# Redesigning a minibinder for Stage 0 sporulation protein A

The target is Stage 0 sporulation protein A from Blautia.

Target sequence: MNTVLLMRKFGITTRYQGYFFLPEAIDLAIKQYGNCMKITKDIYPVISRRYGISTKRIERNIRTVIEKAWENNQALMEEIAGEELTTSPSNGQFIDIVTYWLMEKGGDAYLEESIKDQ

Starting binder: QSPADVSHENRLELIEEMEEMIEEMEENGEVGEEAEDEDEMNYAEMVRRFEIFAVQFEKEEREYFRNRRRRRRRRRQQHQQQ

A model of the two together, with the target as the first chain:
């Protein structure tokens, strides 16, 4: 799955600290797809230990990127969620929605089709 | 393609984009500038994060290829029993 390309589709740049954490969080969720997973036990601590960055900072940085993604392209976020959204999703909701979309709703084919556009 | 292969490729792409942004900041004269937004990284933070991610990636890259070599050796040994 090209989760970094997804961030680009939302108009996020590498100047946002969460741009580095959110794709990794989604990749972790994909590895455990089909299992019961909790973001505070299974995602934040893994990233925190890998890079030496507090879980509180990781949470904030991811939240900011998701809010920016909502502001930049609400339509894409609603398409991925499969429903209309009244507010920006939480970190856990976003990761669950995107992981399901990539694994079950053809999101990986959507992203690969975008790569072929040159 | 295995989940490990996909995650490795994503991290490599991230490292490359970090390096490109750092080079752009150097070209644009942003080396000494403060970030405009609390949530954006300035040049010093970008370089620090790049170094952290690059060091971790190198460690994981060595382990990744070591494991692939072990798998290839096992398959070749099984094949040679004919």
């Amino acid at each position: 799955m090209n989760t970094v390309l997804l961030m680009r589709k939302f108009g996020i740049t590498t100047r946002y600290q969460g741009y580095f954490f959110l794709p990794e969080a989604i990749d972790l969720a994909i590895k455990q797809y089909g299992n019961c997973m909790k973001i505070t036990k299974d995602i934040y601590p893994v990233i925190s230990r890998r890079y030496g960055i507090s879980t509180k900072r990781i949470e904030r940085n991811i939240r900011t990127v998701i809010e920016k993604a909502w502001e930049n392209n609400q339509a894409l976020m609603e398409e991925i969620a499969g429903e209309e959204l009244t507010t920006s999703p939480s970190n856990g909701q976003f990761i669950d929605i995107v992981t399901y979309w990539l694994m079950e709703k053809g999101g990986d084919a959507y992203l690969e089709e975008s790569i072929k556009d040159q | 393609q295995s989940p490990a292969d996909v995650s490795h490729e994503n991290r490599l792409e991230l490292i490359e984009e970090m390096e490109e942004m750092i080079e752009e900041m150097e070209e644009n004269g942003e080396v000494g500038e403060e970030a405009e937004d609390e949530d954006e990284m300035n040049y010093a933070e970008m370089v620090r994060r790049f170094e952290i991610f690059a060091v971790q990636f190198e460690k994981e890259e060595r382990e990744y290829f070591r494991n692939r070599r072990r798998r290839r050796r096992r398959r070749r040994q099984q094949h040679q029993q004919q």

Every structure and every effect on binding here is computed rather than measured, resting on a prediction model's judgment of the interface.

## Round 1: Arg11Gln, Glu30Ala, Glu38Phe

Binder Arg11 sits near the like-charged target Arg50, while loop residues Glu30 and Glu38 form salt bridges with target Arg15 and Arg60. What happens when Arg11Gln, Glu30Ala and Glu38Phe remove all three charges?

Predicted affinity decreases, and no reliable pose emerges. Losing the bridges may outweigh any relief from repulsion.

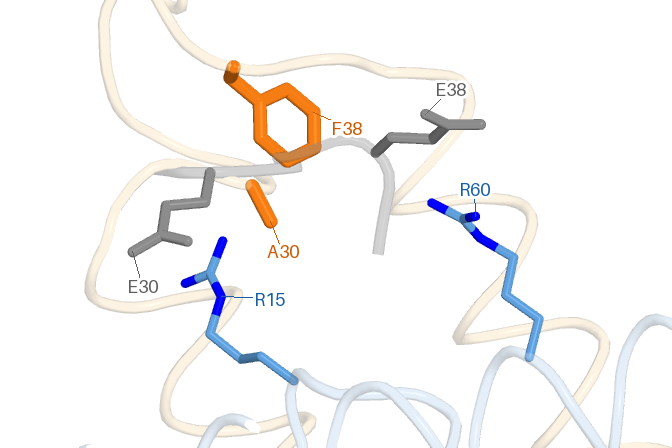
Glu38Phe and Glu30Ala are overlaid on the earlier pose near target Arg15 and Arg60, with old side chains gray, new ones orange and target residues blue. Dashes in these pictures mark polar contacts in a single prediction; the text goes by what most predictions agree on, which may be fewer bonds.

## Round 2: Glu60Gln

Glu60, in the binder's second helix, pairs with target Arg50. Can the neutral amide of Glu60Gln stand in?

The calculation disfavors it and cannot place the binder with confidence. Since the size barely changes, the charge probably matters.

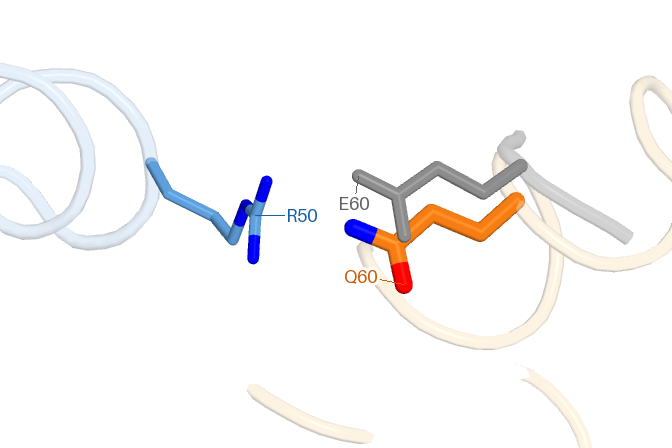
Glu60Gln is shown beside target Arg50.

## Round 3: Arg49Phe

On the same helix, Arg49 hydrogen-bonds to target Gln17, touches Ile53 and lies near the positive Arg57. How does Arg49Phe fare?

It ranks far higher and becomes the best design so far. The ring nestles against target Gln17, Phe20, Phe21 and Ile53, a largely hydrophobic patch that likely suits it better than a charge repelled by Arg57.

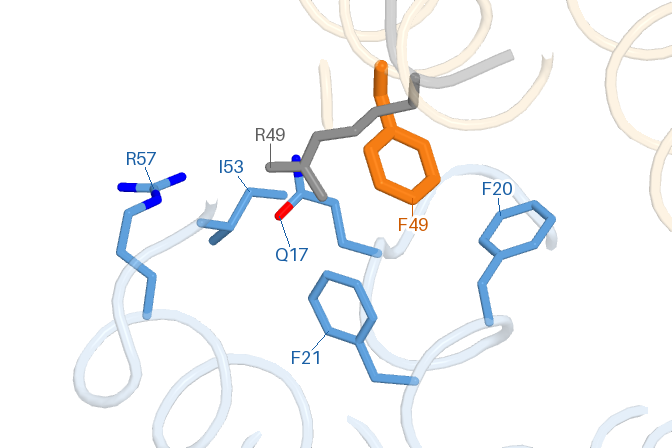
Arg49Phe is shown among target Gln17, Phe20, Phe21, Ile53 and Arg57.

## Round 4: Met41Phe

Met41, in the binder's loop, rests on target Arg15 and Gln17 and shares a backbone hydrogen bond with that arginine. What does Met41Phe do?

The design ranks lower. Phe41 keeps the backbone bond and reaches target Phe20, but binder Asp37 loses target Tyr16 and Lys68, and binder Met46 loses target Thr14. The rigid ring may shift the loop.

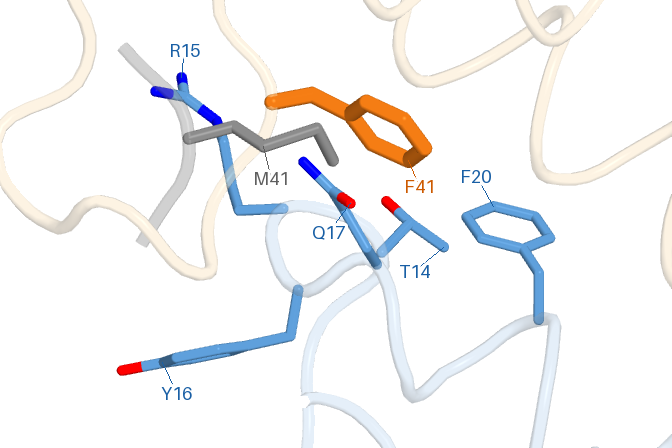
Met41Phe is shown with target Arg15, Gln17 and Phe20.

## Round 5: Met21Gln, Asp39Gly, Phe65Gln

Binder Met21 touches target Arg15, binder Asp39 contacts target Tyr16, Arg60 and Thr64, and binder Phe65 has no steady partner. What follows from Met21Gln, Asp39Gly and Phe65Gln?

Predicted affinity hardly moves, so none is kept. Gln21 adds a hydrogen bond to target Thr14, while Gly39 gives up the Arg60 salt bridge. These changes may cancel, or each may matter little.

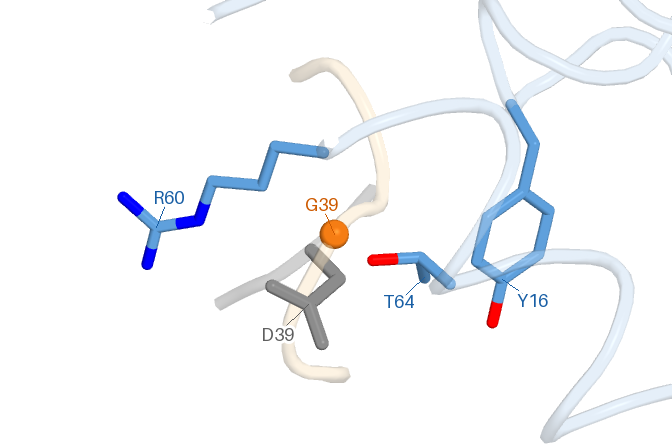
Asp39Gly is shown near target Tyr16, Arg60 and Thr64.

## Round 6: Met18Asp, Glu30Gln, Met41Glu

Met18, in the binder's first helix, lies against target Phe20, while binder Glu30 and Met41 hold target Arg15. How do Met18Asp, Glu30Gln and Met41Glu compare?

They are strongly disfavored, leaving the pose uncertain. An acid against an aromatic ring could be costly, though all three replacements are suspects.

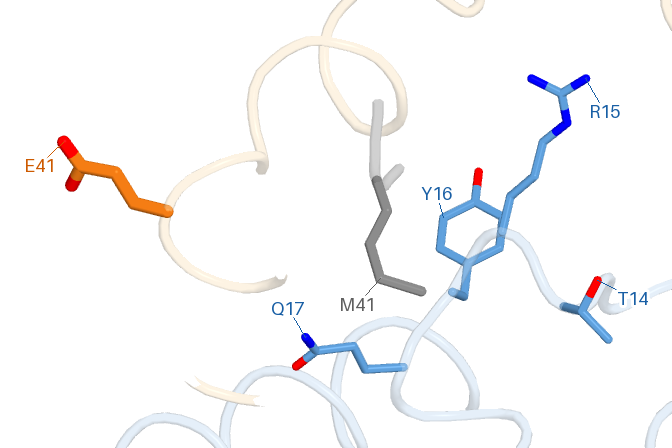
Met41Glu is overlaid on the earlier pose near target Arg15 and Gln17.

## Round 7: Met46Tyr, Phe57Tyr, Asn67Asp

In the binder's second helix, Met46 touches target Thr14, while Phe57 and Asn67 make no lasting contact. What comes of Met46Tyr, Phe57Tyr and Asn67Asp?

Predicted affinity increases, and all three are carried forward. Tyr46 hydrogen-bonds to target Thr14 and lies against both it and Arg15. As the only one touching the target, it is the likeliest contributor, but it is not tested alone.

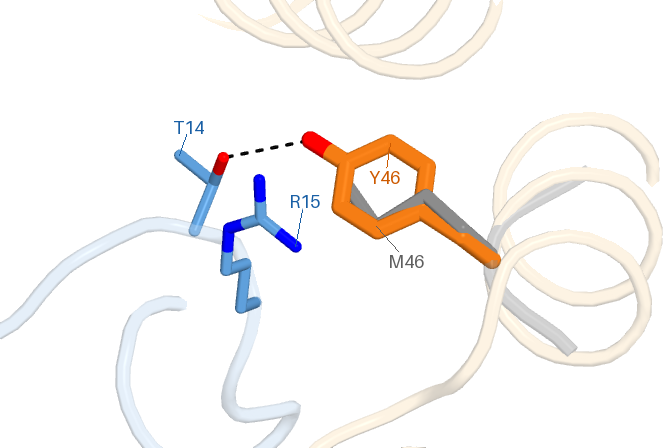
Met46Tyr is shown with target Thr14 and Arg15.

## Round 8: Pro3Ala

Pro3, early in the binder's first helix, has no regular target partner. Does Pro3Ala matter?

The ranking stays about level, and proline remains. Alanine does not engage the target either.

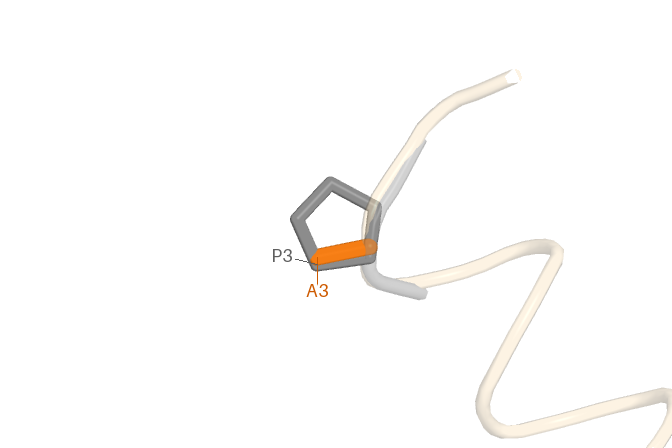
Pro3Ala is shown with no target residue close enough to draw.

## Round 9: Asp39Gly

The binder's Asp39 bridges to target Arg60, hydrogen-bonds to Thr64 and touches Tyr16. What does Asp39Gly do alone?

Predicted affinity is essentially unchanged, and aspartate stays. Glycine only grazes the target, so those loop contacts apparently add little net benefit.

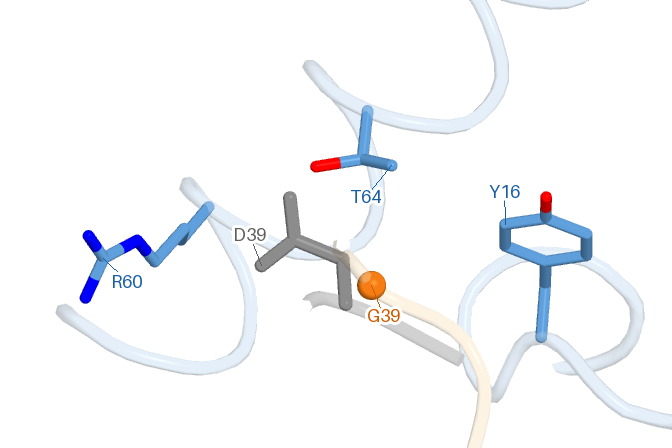
Asp39Gly is shown beside target Tyr16, Arg60 and Thr64.

## Round 10: Asn10Val, Val31Glu, Asp39Gly

Binder Asn10 hydrogen-bonds to target Asn2, binder Val31 has no steady partner, and Asp39 retains the contacts just described. What if Asn10Val and Val31Glu accompany Asp39Gly?

The calculation favors the trio, which joins the best design so far. Val10 touches target Asn2 without the hydrogen bond, Glu31 finds no partner and Gly39 merely brushes the surface. These contacts do not explain the gain.

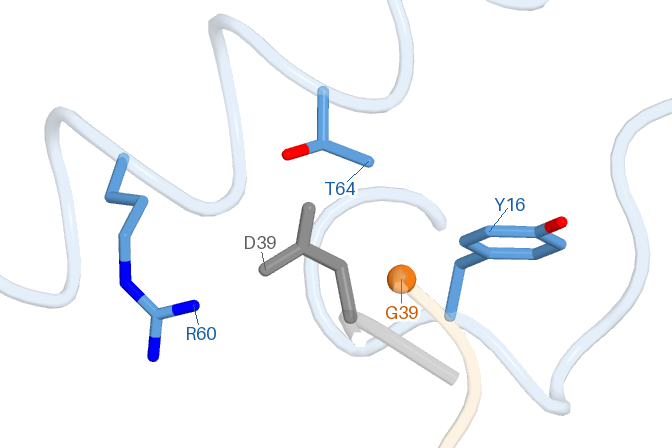
Asp39Gly is shown with target Tyr16, Arg60 and Thr64.

## Round 11: Met21Glu

Met21, in the binder's first helix, leans on target Arg15. How does Met21Glu rank?

About the same, so it is not adopted. Glu21 keeps the contact and adds a salt bridge, whose benefit may be offset by the cost of shedding water.

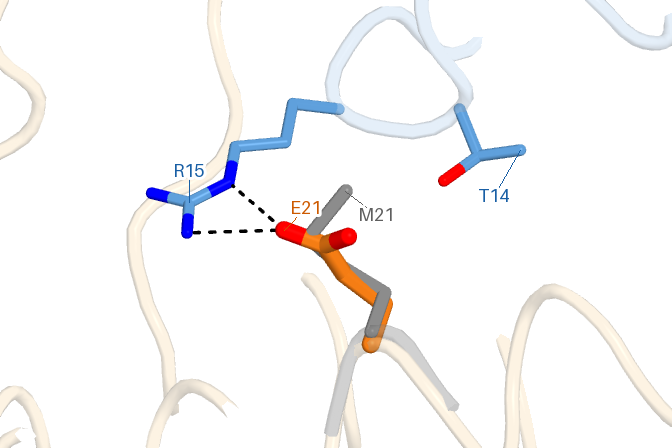
Met21Glu is shown near target Thr14 and Arg15.

## Round 12: Glu27Ala

Further along that helix, Glu27 makes no persistent target contact. Does Glu27Ala change the prediction?

Hardly, and glutamate stays. Ala27 also lacks a partner, suggesting this position lies outside the interface.

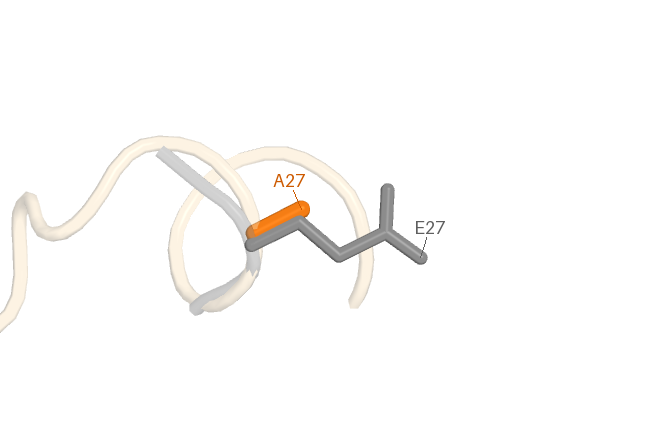
Glu27Ala is shown without any nearby target residue.

## Round 13: Glu13Lys, Glu30Phe, Gln56Glu

Binder Glu13 and Glu30 pair with target Arg8 and Arg15, and binder Gln56 rests on target Arg50 and Tyr51. Where do Glu13Lys, Glu30Phe and Gln56Glu lead?

Predicted affinity decreases sharply. Lys13 faces the positive Arg8, Phe30 disengages, and Glu56 keeps the same neighbors. The broken salt bridges are plausible causes, though Glu56 cannot be cleared.

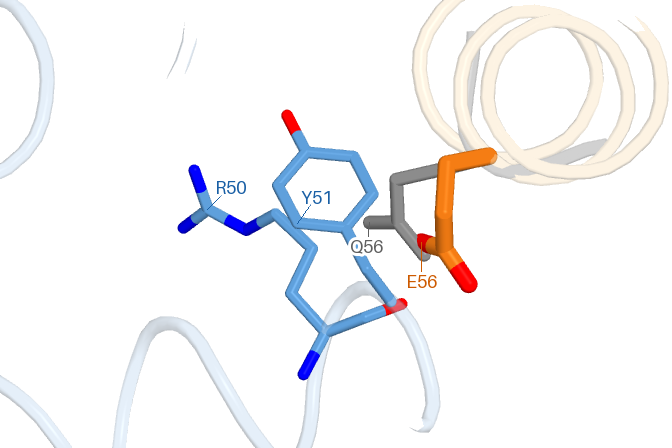
Gln56Glu is shown with target Arg50 and Tyr51.

## Round 14: Phe53Val

Phe53, in the binder's second helix, contacts target Phe20 and Tyr51. What happens when Phe53Val shrinks it?

The design ranks higher and becomes the best so far. Val53 touches only target Tyr51, while binder Tyr57 now meets that ring and hydrogen-bonds to it. The smaller side chain probably makes room for this pairing.

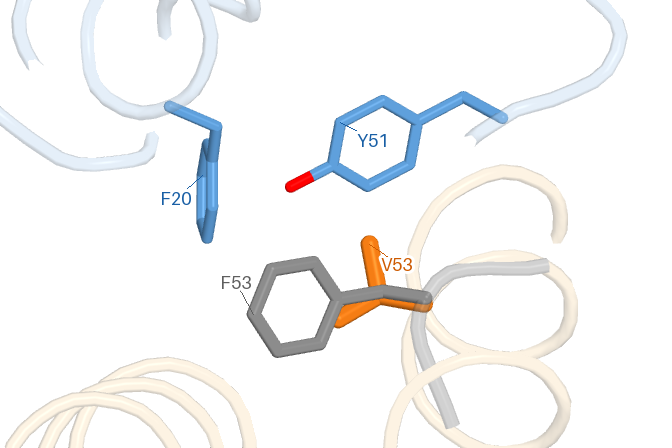
Phe53Val is shown with target Phe20 and Tyr51.

## Round 15: Gln56Asp

Binder Gln56 lies against target Arg50. What does a negative charge, through Gln56Asp, bring?

The calculation strongly disfavors it. A salt bridge to Arg50 does form, but binder Tyr57 loses its hold on target Tyr51. The short acid may pull the helix out of its better position.

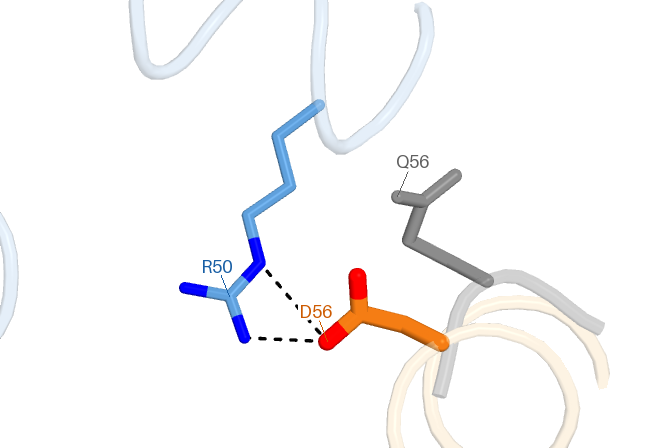
Gln56Asp is shown beside target Arg50.

## Round 16: Glu13Asn, Glu40Arg, Met41Ala

Binder Glu13 bonds with target Asn2 and Arg8, while binder Glu40 and Met41 cover target Arg15, Tyr16 and Gln17. How do Glu13Asn, Glu40Arg and Met41Ala fare?

They rank far lower. Asn13 loses both partners, Arg40 puts positive charge beside target Arg15, and Ala41 keeps a backbone hydrogen bond to that arginine but no longer packs against it. Each could contribute.

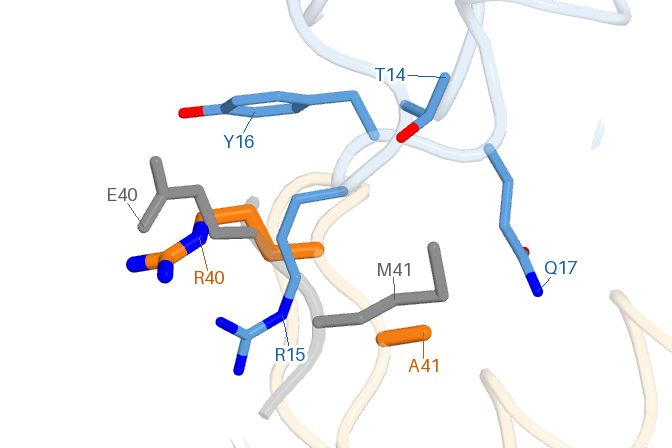
Met41Ala and Glu40Arg are shown near target Arg15, Tyr16 and Gln17.

## Round 17: Met25Trp

Met25, in the binder's first helix, touches target Arg15. Does the broad ring of Met25Trp make a difference?

The calculation has no clear preference, so methionine stays. Trp25 still touches Arg15, but binder Glu30 loses its salt bridge there, perhaps cancelling any benefit.

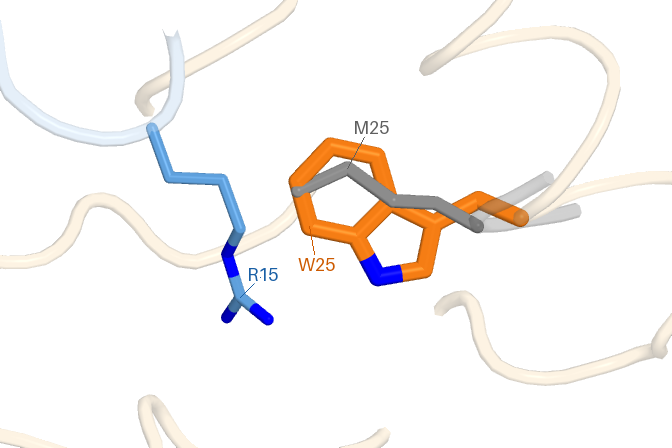
Met25Trp is shown beside target Arg15.

## Round 18: Leu14Glu, Glu17Lys, Met18Gln

Binder Leu14 and Met18 together cover target Val4, Tyr19 and Phe20, while binder Glu17 bonds with target Arg8 and Tyr19. What results from Leu14Glu, Glu17Lys and Met18Gln?

Predicted affinity decreases steeply, with no dependable pose. Turning a hydrophobic face polar while reversing a charge beside Arg8 probably undermines this helix's fit, though the effects cannot be separated.

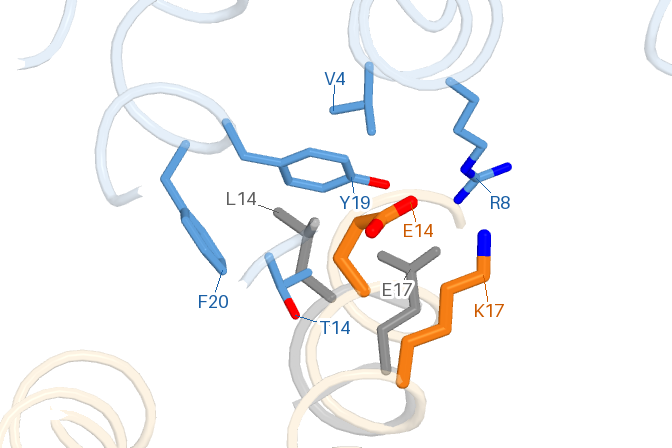
Leu14Glu and Glu17Lys are overlaid on the earlier pose near target Val4, Arg8, Tyr19 and Phe20.

## What the predictions favor

The best design overall comes from round 14 and ranks far above the start, with a confidently modelled interface. It carries Asn10Val, Val31Glu, Asp39Gly, Met46Tyr, Arg49Phe, Phe53Val, Phe57Tyr and Asn67Asp.

Final binder: QSPADVSHEVRLELIEEMEEMIEEMEENGEEGEEAEDEGEMNYAEYVRFFEIVAVQYEKEEREYFRDRRRRRRRRRQQHQQQ

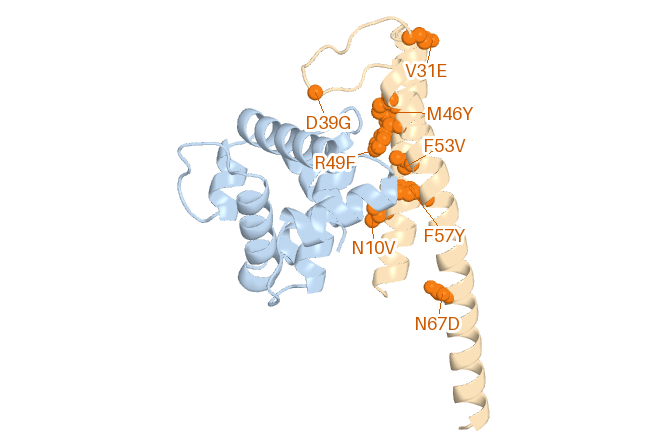
The final complex is shown with the target pale blue, the binder pale orange and side chains that differ from the start as orange spheres.

The clearest predicted preference is for phenylalanine at binder position 49, against target Phe20, Phe21 and Ile53. Nearby on the binder, the calculation favors a small hydrophobic residue at 53 alongside Tyr57, glutamine over aspartate at 56, and glutamate at 60 facing target Arg50. In the loop, it prefers flexible Met41 to phenylalanine.

Grouped replacements give less certain support to binder Tyr46 beside target Thr14, hydrophobic residues at binder positions 14 and 18 over target Phe20, and acids at binder positions 13 and 17 facing target Arg8.

The predictions argue against placing positive charges beside the target's arginines or polar residues on its hydrophobic patch. An extra salt bridge is no guarantee of higher predicted affinity: one at binder position 21 changes little, and one at 56 comes with a large loss.